User: The target is the 3-hydroxyacyl-[acyl-carrier-protein] dehydratase FabZ from Levilactobacillus brevis.

Target sequence: MSVLTAAEIMTLIPNRYPILFMDRVDELNPGESITCTKNVTINEEFFQGHFPGNPVMPGVLIIESLAQAASILILKSEQFQGETAYLGAIKQAKFRKVVRPGDVLSLYVEMVKQRSNMGTVKCTASVGEKVACSADLTFIVAAADDKI

Starting minibinder: SMYLIKLLKEFLQKVENGEMKKMSDLFGEFKRLINRAIANAGSQQEKEQIALDLGELANALLDYPEQDNLSKEEMDKINRHIAEVLKRVIKKLQ

Computed backbone of the complex, before any changes:
Amino acid sequence: MSVLTAAEIMTLIPNRYPILFMDRVDELNPGESITCTKNVTINEEFFQGHFPGNPVMPGVLIIESLAQAASILILKSEQFQGETAYLGAIKQAKFRKVVRPGDVLSLYVEMVKQRSNMGTVKCTASVGEKVACSADLTFIVAAADDKI
Amino acid sequence: SMYLIKLLKEFLQKVENGEMKKMSDLFGEFKRLINRAIANAGSQQEKEQIALDLGELANALLDYPEQDNLSKEEMDKINRHIAEVLKRVIKKLQ
């Protein structure tokens, strides 16, 4: 079992402020599941526009948070080292609770299908014991870019 | 993109020509297609778009088991379905 800090996460995925939505990895079971934490603060850049006077985390950014957690899970699988995971589809997205400044999101991602370089993960974002968002994501893995 | 359409048409031709005898042939051809498309892309935005363009095909393939002992009848049914999906994806991109 491993715990990853935000600094360690930044060594694994290219996402950065203002589109990096994981503060730590709480649990990682390679090839199986990951649990991450996102502290939703009043200082989030996206609250400037969503919405003035009424900060609500956009549901699509909850999905993005889940996709970032999924990227770590997929890329830590032994068969995908040195490759990049791309989002191919979102299925069955449901938004059940509004997420606001002060909430702590638990991002849980479980690998449910894997075929060659493709997979489906089942994702759940929760505030405490209550589900705020669920979705199934389809990922496609391909060779990593050279940096130039 | 014109290159992705070319790759999809090559895949469709292989399916229609009876070249996909087992599930590993289909998964292998998809993997080769995405890797070639991504290698040809000039930007991260293009790579992300390629993955979105291929999401339906990926979902269709993910509905089937990765096993090579399916009967010819089962493979023929799968190949007809995948050909239909390929045609639909090509049409959307044109």

Reply: Every structure and every effect on binding described here is a computed prediction, not a measurement.

User: What does F30V do to the binder?

Reply: F30, in helix 2, rests against the target's M118 and I140. With valine, predicted binding is about the same, so the starting design remains the template for further mutations. Valine loses I140 but keeps M118, which the binder's I34 now also reaches, perhaps compensating.

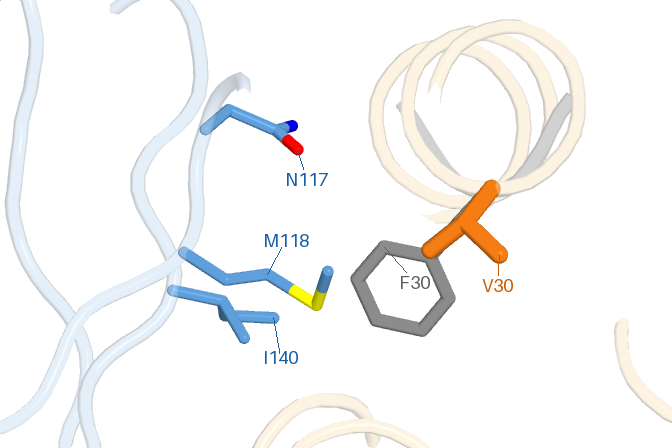
F30V, with the old side chain in gray, the new one in orange and target residues N117, M118 and I140 in blue. Only one of the repeated predictions is pictured each time, with dashes for its possible hydrogen bonds; the discussion ignores those that don't recur across predictions.

User: And K47I?

Reply: K47, in helix 3, lies against the target's Y86 and forms a salt bridge with its D145. The variant comes out behind in the prediction. Isoleucine touches both residues but cannot pair with a charge, which probably explains the loss.

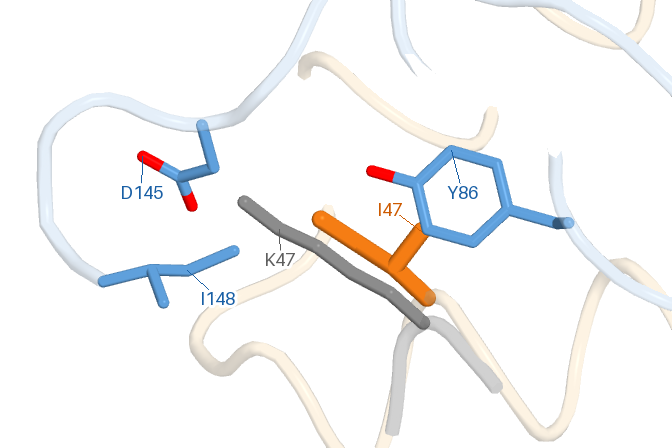
K47I beside target residues Y86, D145 and I148.

User: What about I34V?

Reply: I34, in helix 2, contacts the target's I140. Predicted affinity is higher with valine, and this becomes the template. The same contact persists, so the reason is unclear, though a shorter side chain may fit more comfortably against the target's strand.

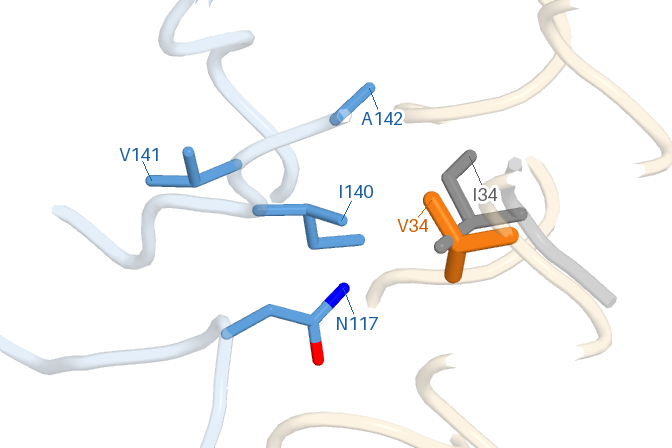
I34V with target residues N117, I140, V141 and A142.

User: How does D63A fare?

Reply: D63, in helix 3, makes a salt bridge with the target's K113. The modelled interaction is essentially unchanged, and the template stays. Alanine only grazes K113, suggesting that this charge pair contributes little.

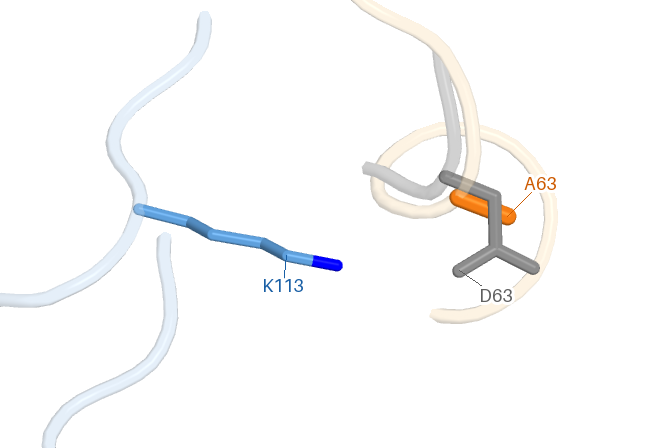
D63A next to the target's K113.

User: What happens with A58F+Y64T+E66W?

Reply: In helix 3, A58 sits against the target's I140 and Y64 has a backbone hydrogen bond with its R115. The loop residue E66 brushes the target's Q114, R115 and S116. Predicted binding is much weaker. The binder cannot be placed reliably, so there are no new contacts to interpret, and no single mutation can be blamed.

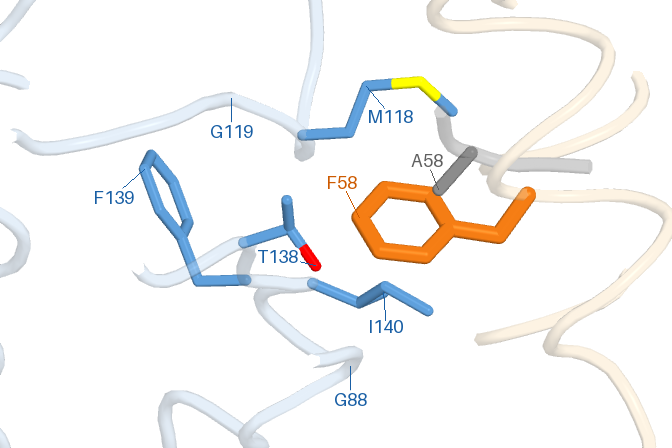
A58F amid target residues G88, M118, G119, T138, F139 and I140.

User: And A58M alone?

Reply: This replaces only the alanine facing the target's I140, and it comes out far behind in the prediction. Methionine reaches the target's G88, M118, T138 and F139 as well as I140. Those added contacts probably reflect crowding where the helix lies close to the sheet.

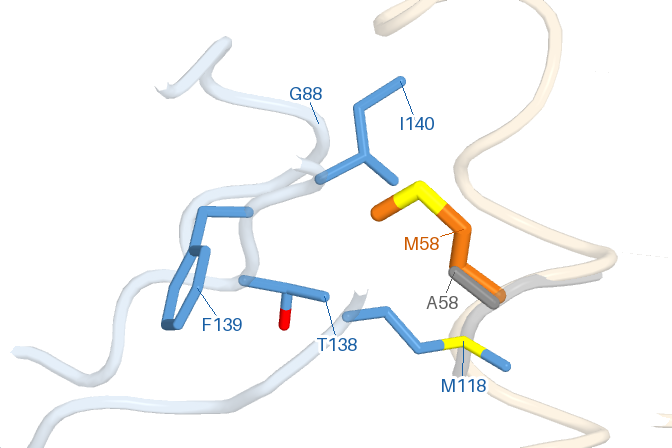
A58M with target residues G88, M118, T138, F139 and I140.

User: What does V34L do?

Reply: The template's V34 leans on the target's I140. With leucine, the modelled interaction gets much weaker. Leucine keeps I140 and adds the target's A142. Since the equally large isoleucine is tolerated, shape may matter: valine and isoleucine branch next to the backbone, while leucine carries its bulk farther out.

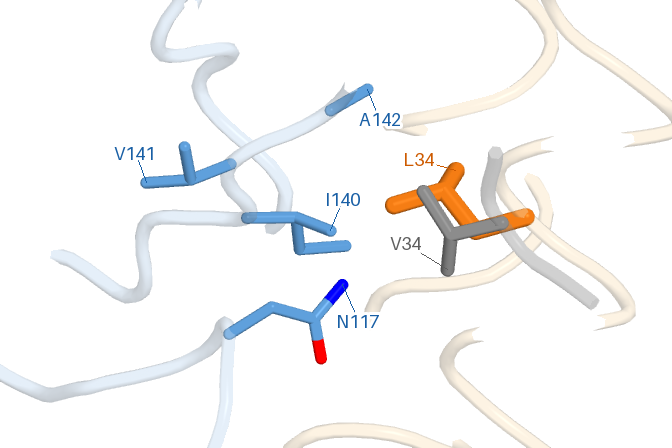
V34L near target residues N117, I140, V141 and A142.

User: What about N40D?

Reply: N40, in helix 2, has no lasting contact with the target. Predicted affinity holds level, and the mutation is not kept. Aspartate finds no partner either, which likely explains the indifference.

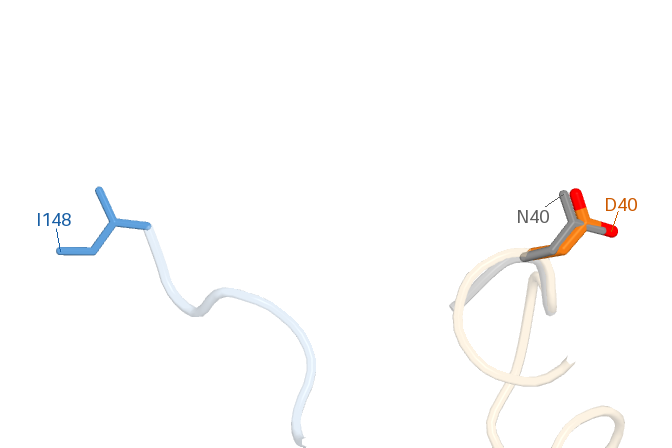
N40D, shown with the target's I148.

User: And F27Q?

Reply: F27, in helix 2, lies against the target's R115 and M118. The variant comes out about even in the prediction, leaving the template as it is. Glutamine only skims the target's R115, S116 and M118, but the binder's E66 settles against R115, possibly offsetting the lost ring.

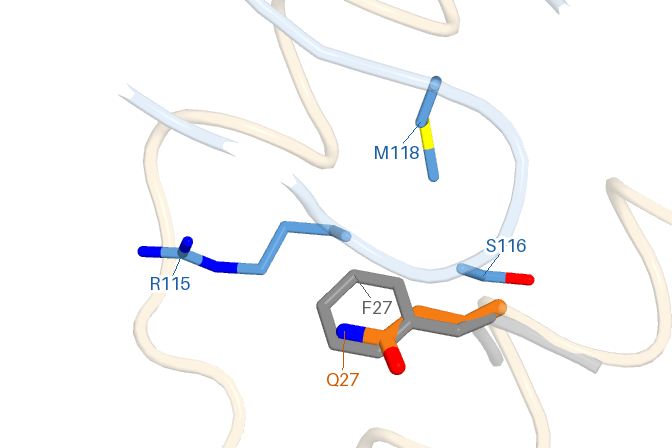
F27Q beside target residues R115, S116 and M118.

User: How does N35G+A58S+D63T compare?

Reply: N35, in helix 2, lightly touches the target's V141, A142 and A143, while A58 meets its I140 and D63 pairs with its K113. Predicted affinity is much lower. Glycine makes no stable contact, serine keeps I140, and threonine hardly reaches K113. All three are poor helix formers, and serine puts a hydroxyl against a nonpolar surface. Either factor could contribute, but the mutations' effects cannot be separated.

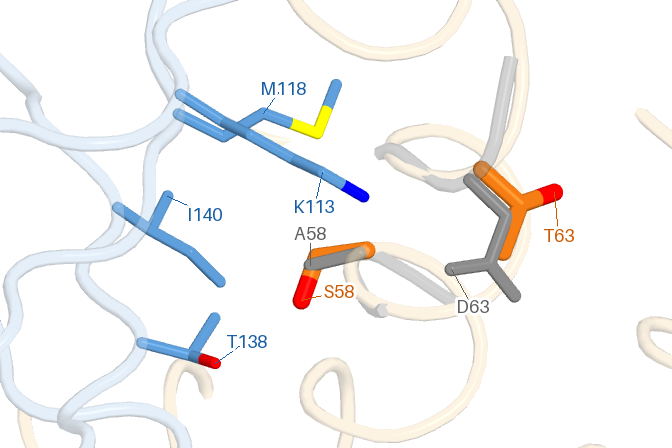
A58S and D63T with target residues K113, M118, T138 and I140.

User: What about K22S+E66K+Q67D?

Reply: All three sit in loops. K22 and Q67 have no steady partner, and E66 grazes the target's Q114, R115 and S116. Predicted binding is much the same, so none is carried forward. K66 lies against the target's R115, where like charges may cancel any benefit, and the other two stay unengaged.

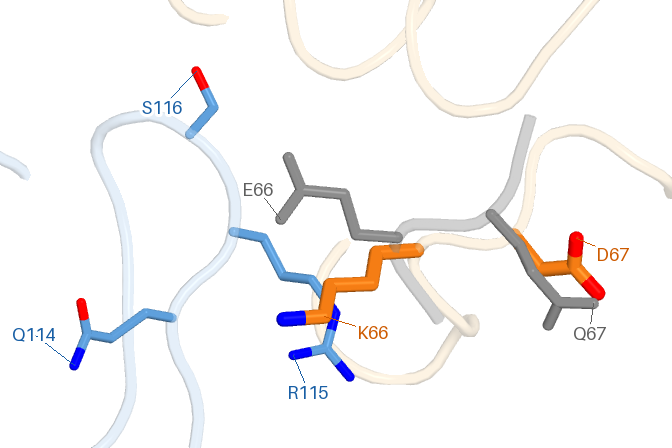
E66K and Q67D near target residues Q114, R115 and S116.

User: And A51K?

Reply: A51, in helix 3, sits against the target's Y86. The modelled interaction gets far weaker. No reliable binding arrangement emerges, so the cause is uncertain, but a long, charged side chain plausibly lacks room beside that ring.

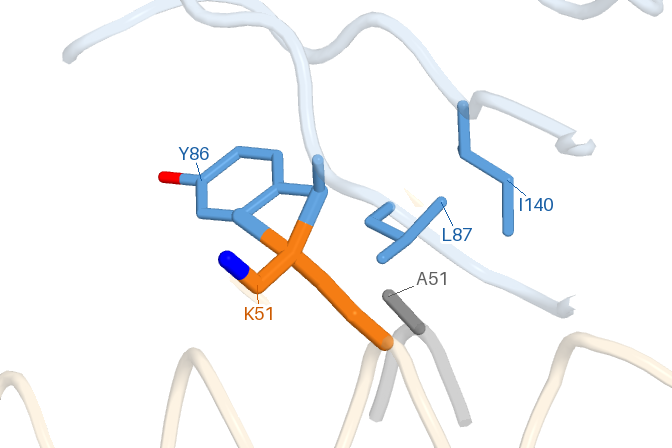
A51K with target residues Y86, L87 and I140.

User: What does S24D+K47R+P65A do?

Reply: S24, in helix 2, has no steady contact. In this template K47 touches the target's Y86 without its earlier salt bridge, and the loop residue P65 brushes the target's R115. The variant comes out ahead in the prediction and becomes the template.

R47 keeps Y86 and forms a salt bridge with the target's D145. The target's R115 gains salt bridges with the binder's D24 and D68 and backbone hydrogen bonds with its A65 and Q67, while losing contact with its L62 and the bond to its Y64. Removing proline may let the loop rearrange around R115, though no mutation can be credited alone.

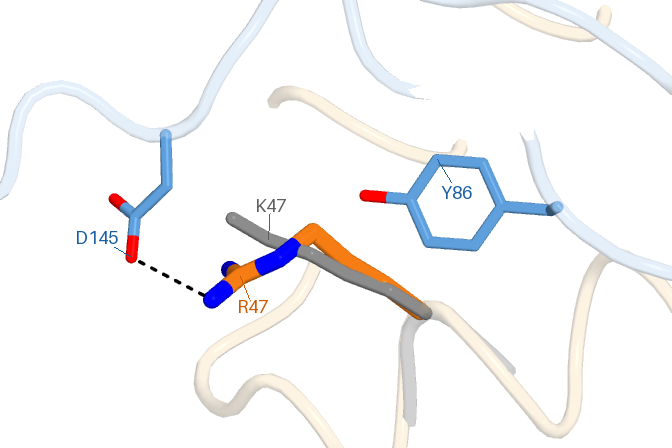
K47R beside target residues Y86 and D145.

User: How about M23Y?

Reply: M23, in helix 2, only just reaches the target's R115. Predicted binding is weaker with tyrosine, which makes no stable target contact. Losing so faint a touch does not really explain the result.

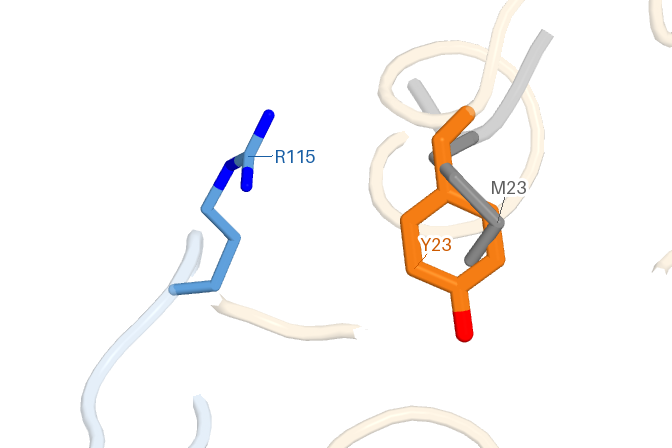
M23Y, shown with the target's R115.

User: And L62Y?

Reply: L62, in helix 3, nestles against the target's M118 and G119. Predicted affinity is far lower. Tyrosine keeps G119 but trades M118 for the target's K113 and T120, and the binder's N59 shifts its packing from the target's T138 to K91. The larger, more polar ring probably cannot occupy leucine's niche.

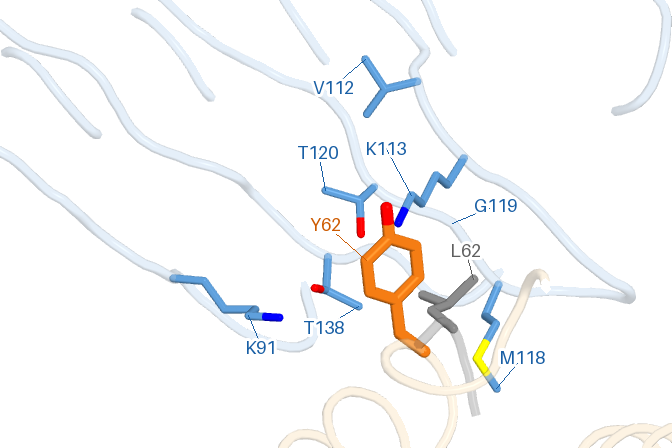
L62Y among target residues including K113, M118, G119 and T120.

User: What happens with A58L?

Reply: A58 still faces the target's I140. This variant comes out far behind in the prediction. Leucine contacts the target's M118, T138, F139 and I140, while the binder's N59 stops resting against T138. As with methionine, the likely problem is too much bulk in a tight space.

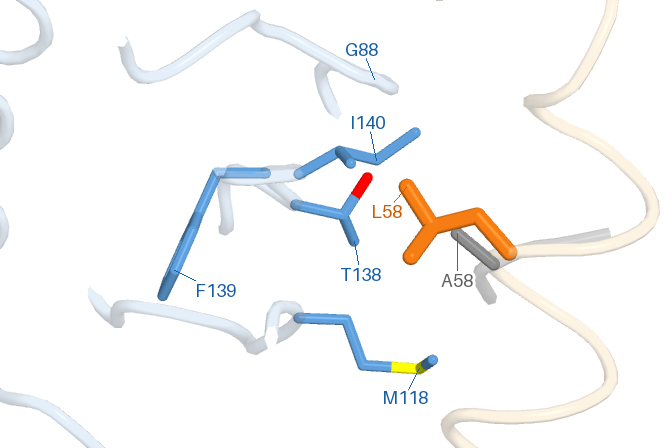
A58L with target residues G88, M118, T138, F139 and I140.

User: And Q67E?

Reply: The loop residue Q67 has a backbone hydrogen bond with the target's R115. The modelled interaction stays about as strong, and the template is unchanged. Glutamate keeps that bond, which presumably depends little on the side chain.

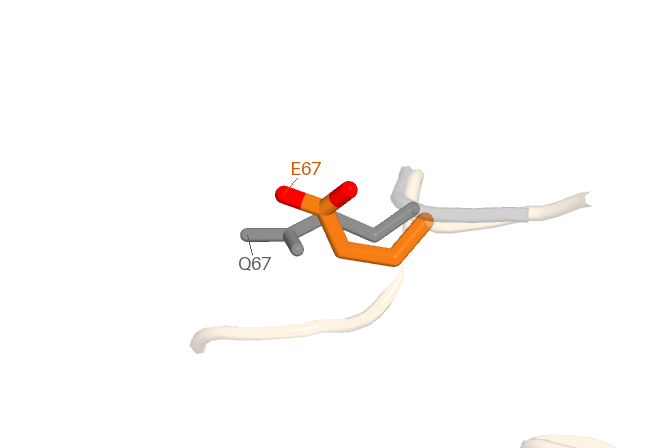
Q67E, with no target residue close enough to be drawn.

User: What does L52A do?

Reply: L52, in helix 3, grazes the target's L87 and G88. Predicted binding is stronger, making this the template. Alanine keeps those light contacts, and the binder's N59 now also meets the target's K91. Trimming the side chain may help the helix settle, though the contacts offer little evidence.

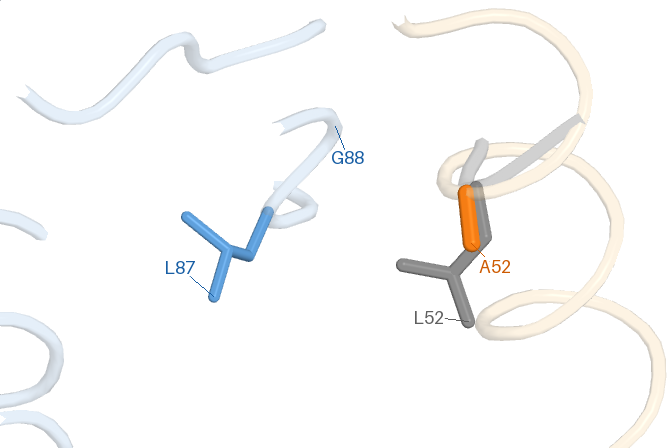
L52A beside target residues L87 and G88.

User: Which design is best overall?

Reply: It carries S24D+I34V+K47R+L52A+P65A. It comes out far ahead of the starting design in the prediction, with a confidently modelled interface.

Final sequence: SMYLIKLLKEFLQKVENGEMKKMDDLFGEFKRLVNRAIANAGSQQEREQIAADLGELANALLDYAEQDNLSKEEMDKINRHIAEVLKRVIKKLQ

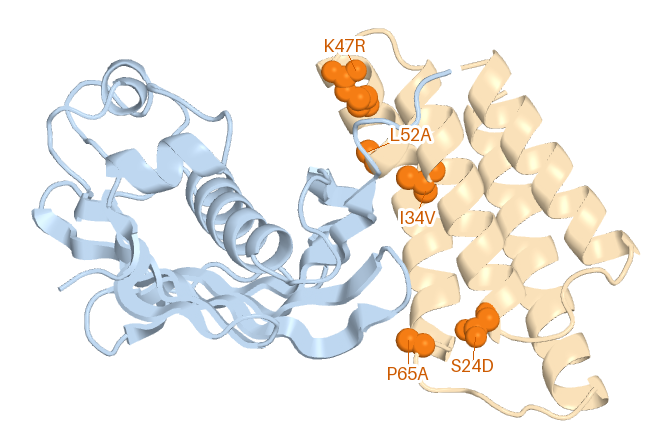
The final complex, with the target in pale blue, the binder in pale orange and side chains that differ from the start as orange spheres.

User: So what does this target want from a binder?

Reply: The predictions favor a closely fitting, mostly nonpolar face on helices 2 and 3. The binder's F27, F30, L61 and L62 cover the target's M118, while F30, V34 and A58 meet its I140, and I38, R47, E48 and A51 surround its Y86. Compact side chains are preferred at several positions: valine at 34 and alanine at 51, 52 and 58. The rings at 27 and 30 each appear replaceable.

Around that face, the predictions favor acidic and backbone partners for the target's R115, supplied by the binder's D24, D68, A65 and Q67, although that evidence comes from a combined variant. Lysine or arginine appears to suit position 47, even though its salt bridge with the target's D145 is absent from the final model.

The mutations to avoid, as predicted, are bulky residues at 58, lysine at 51, leucine at 34, isoleucine at 47 and tyrosine at 23 or 62. Against this sheet, fit appears to matter more than reaching additional target residues.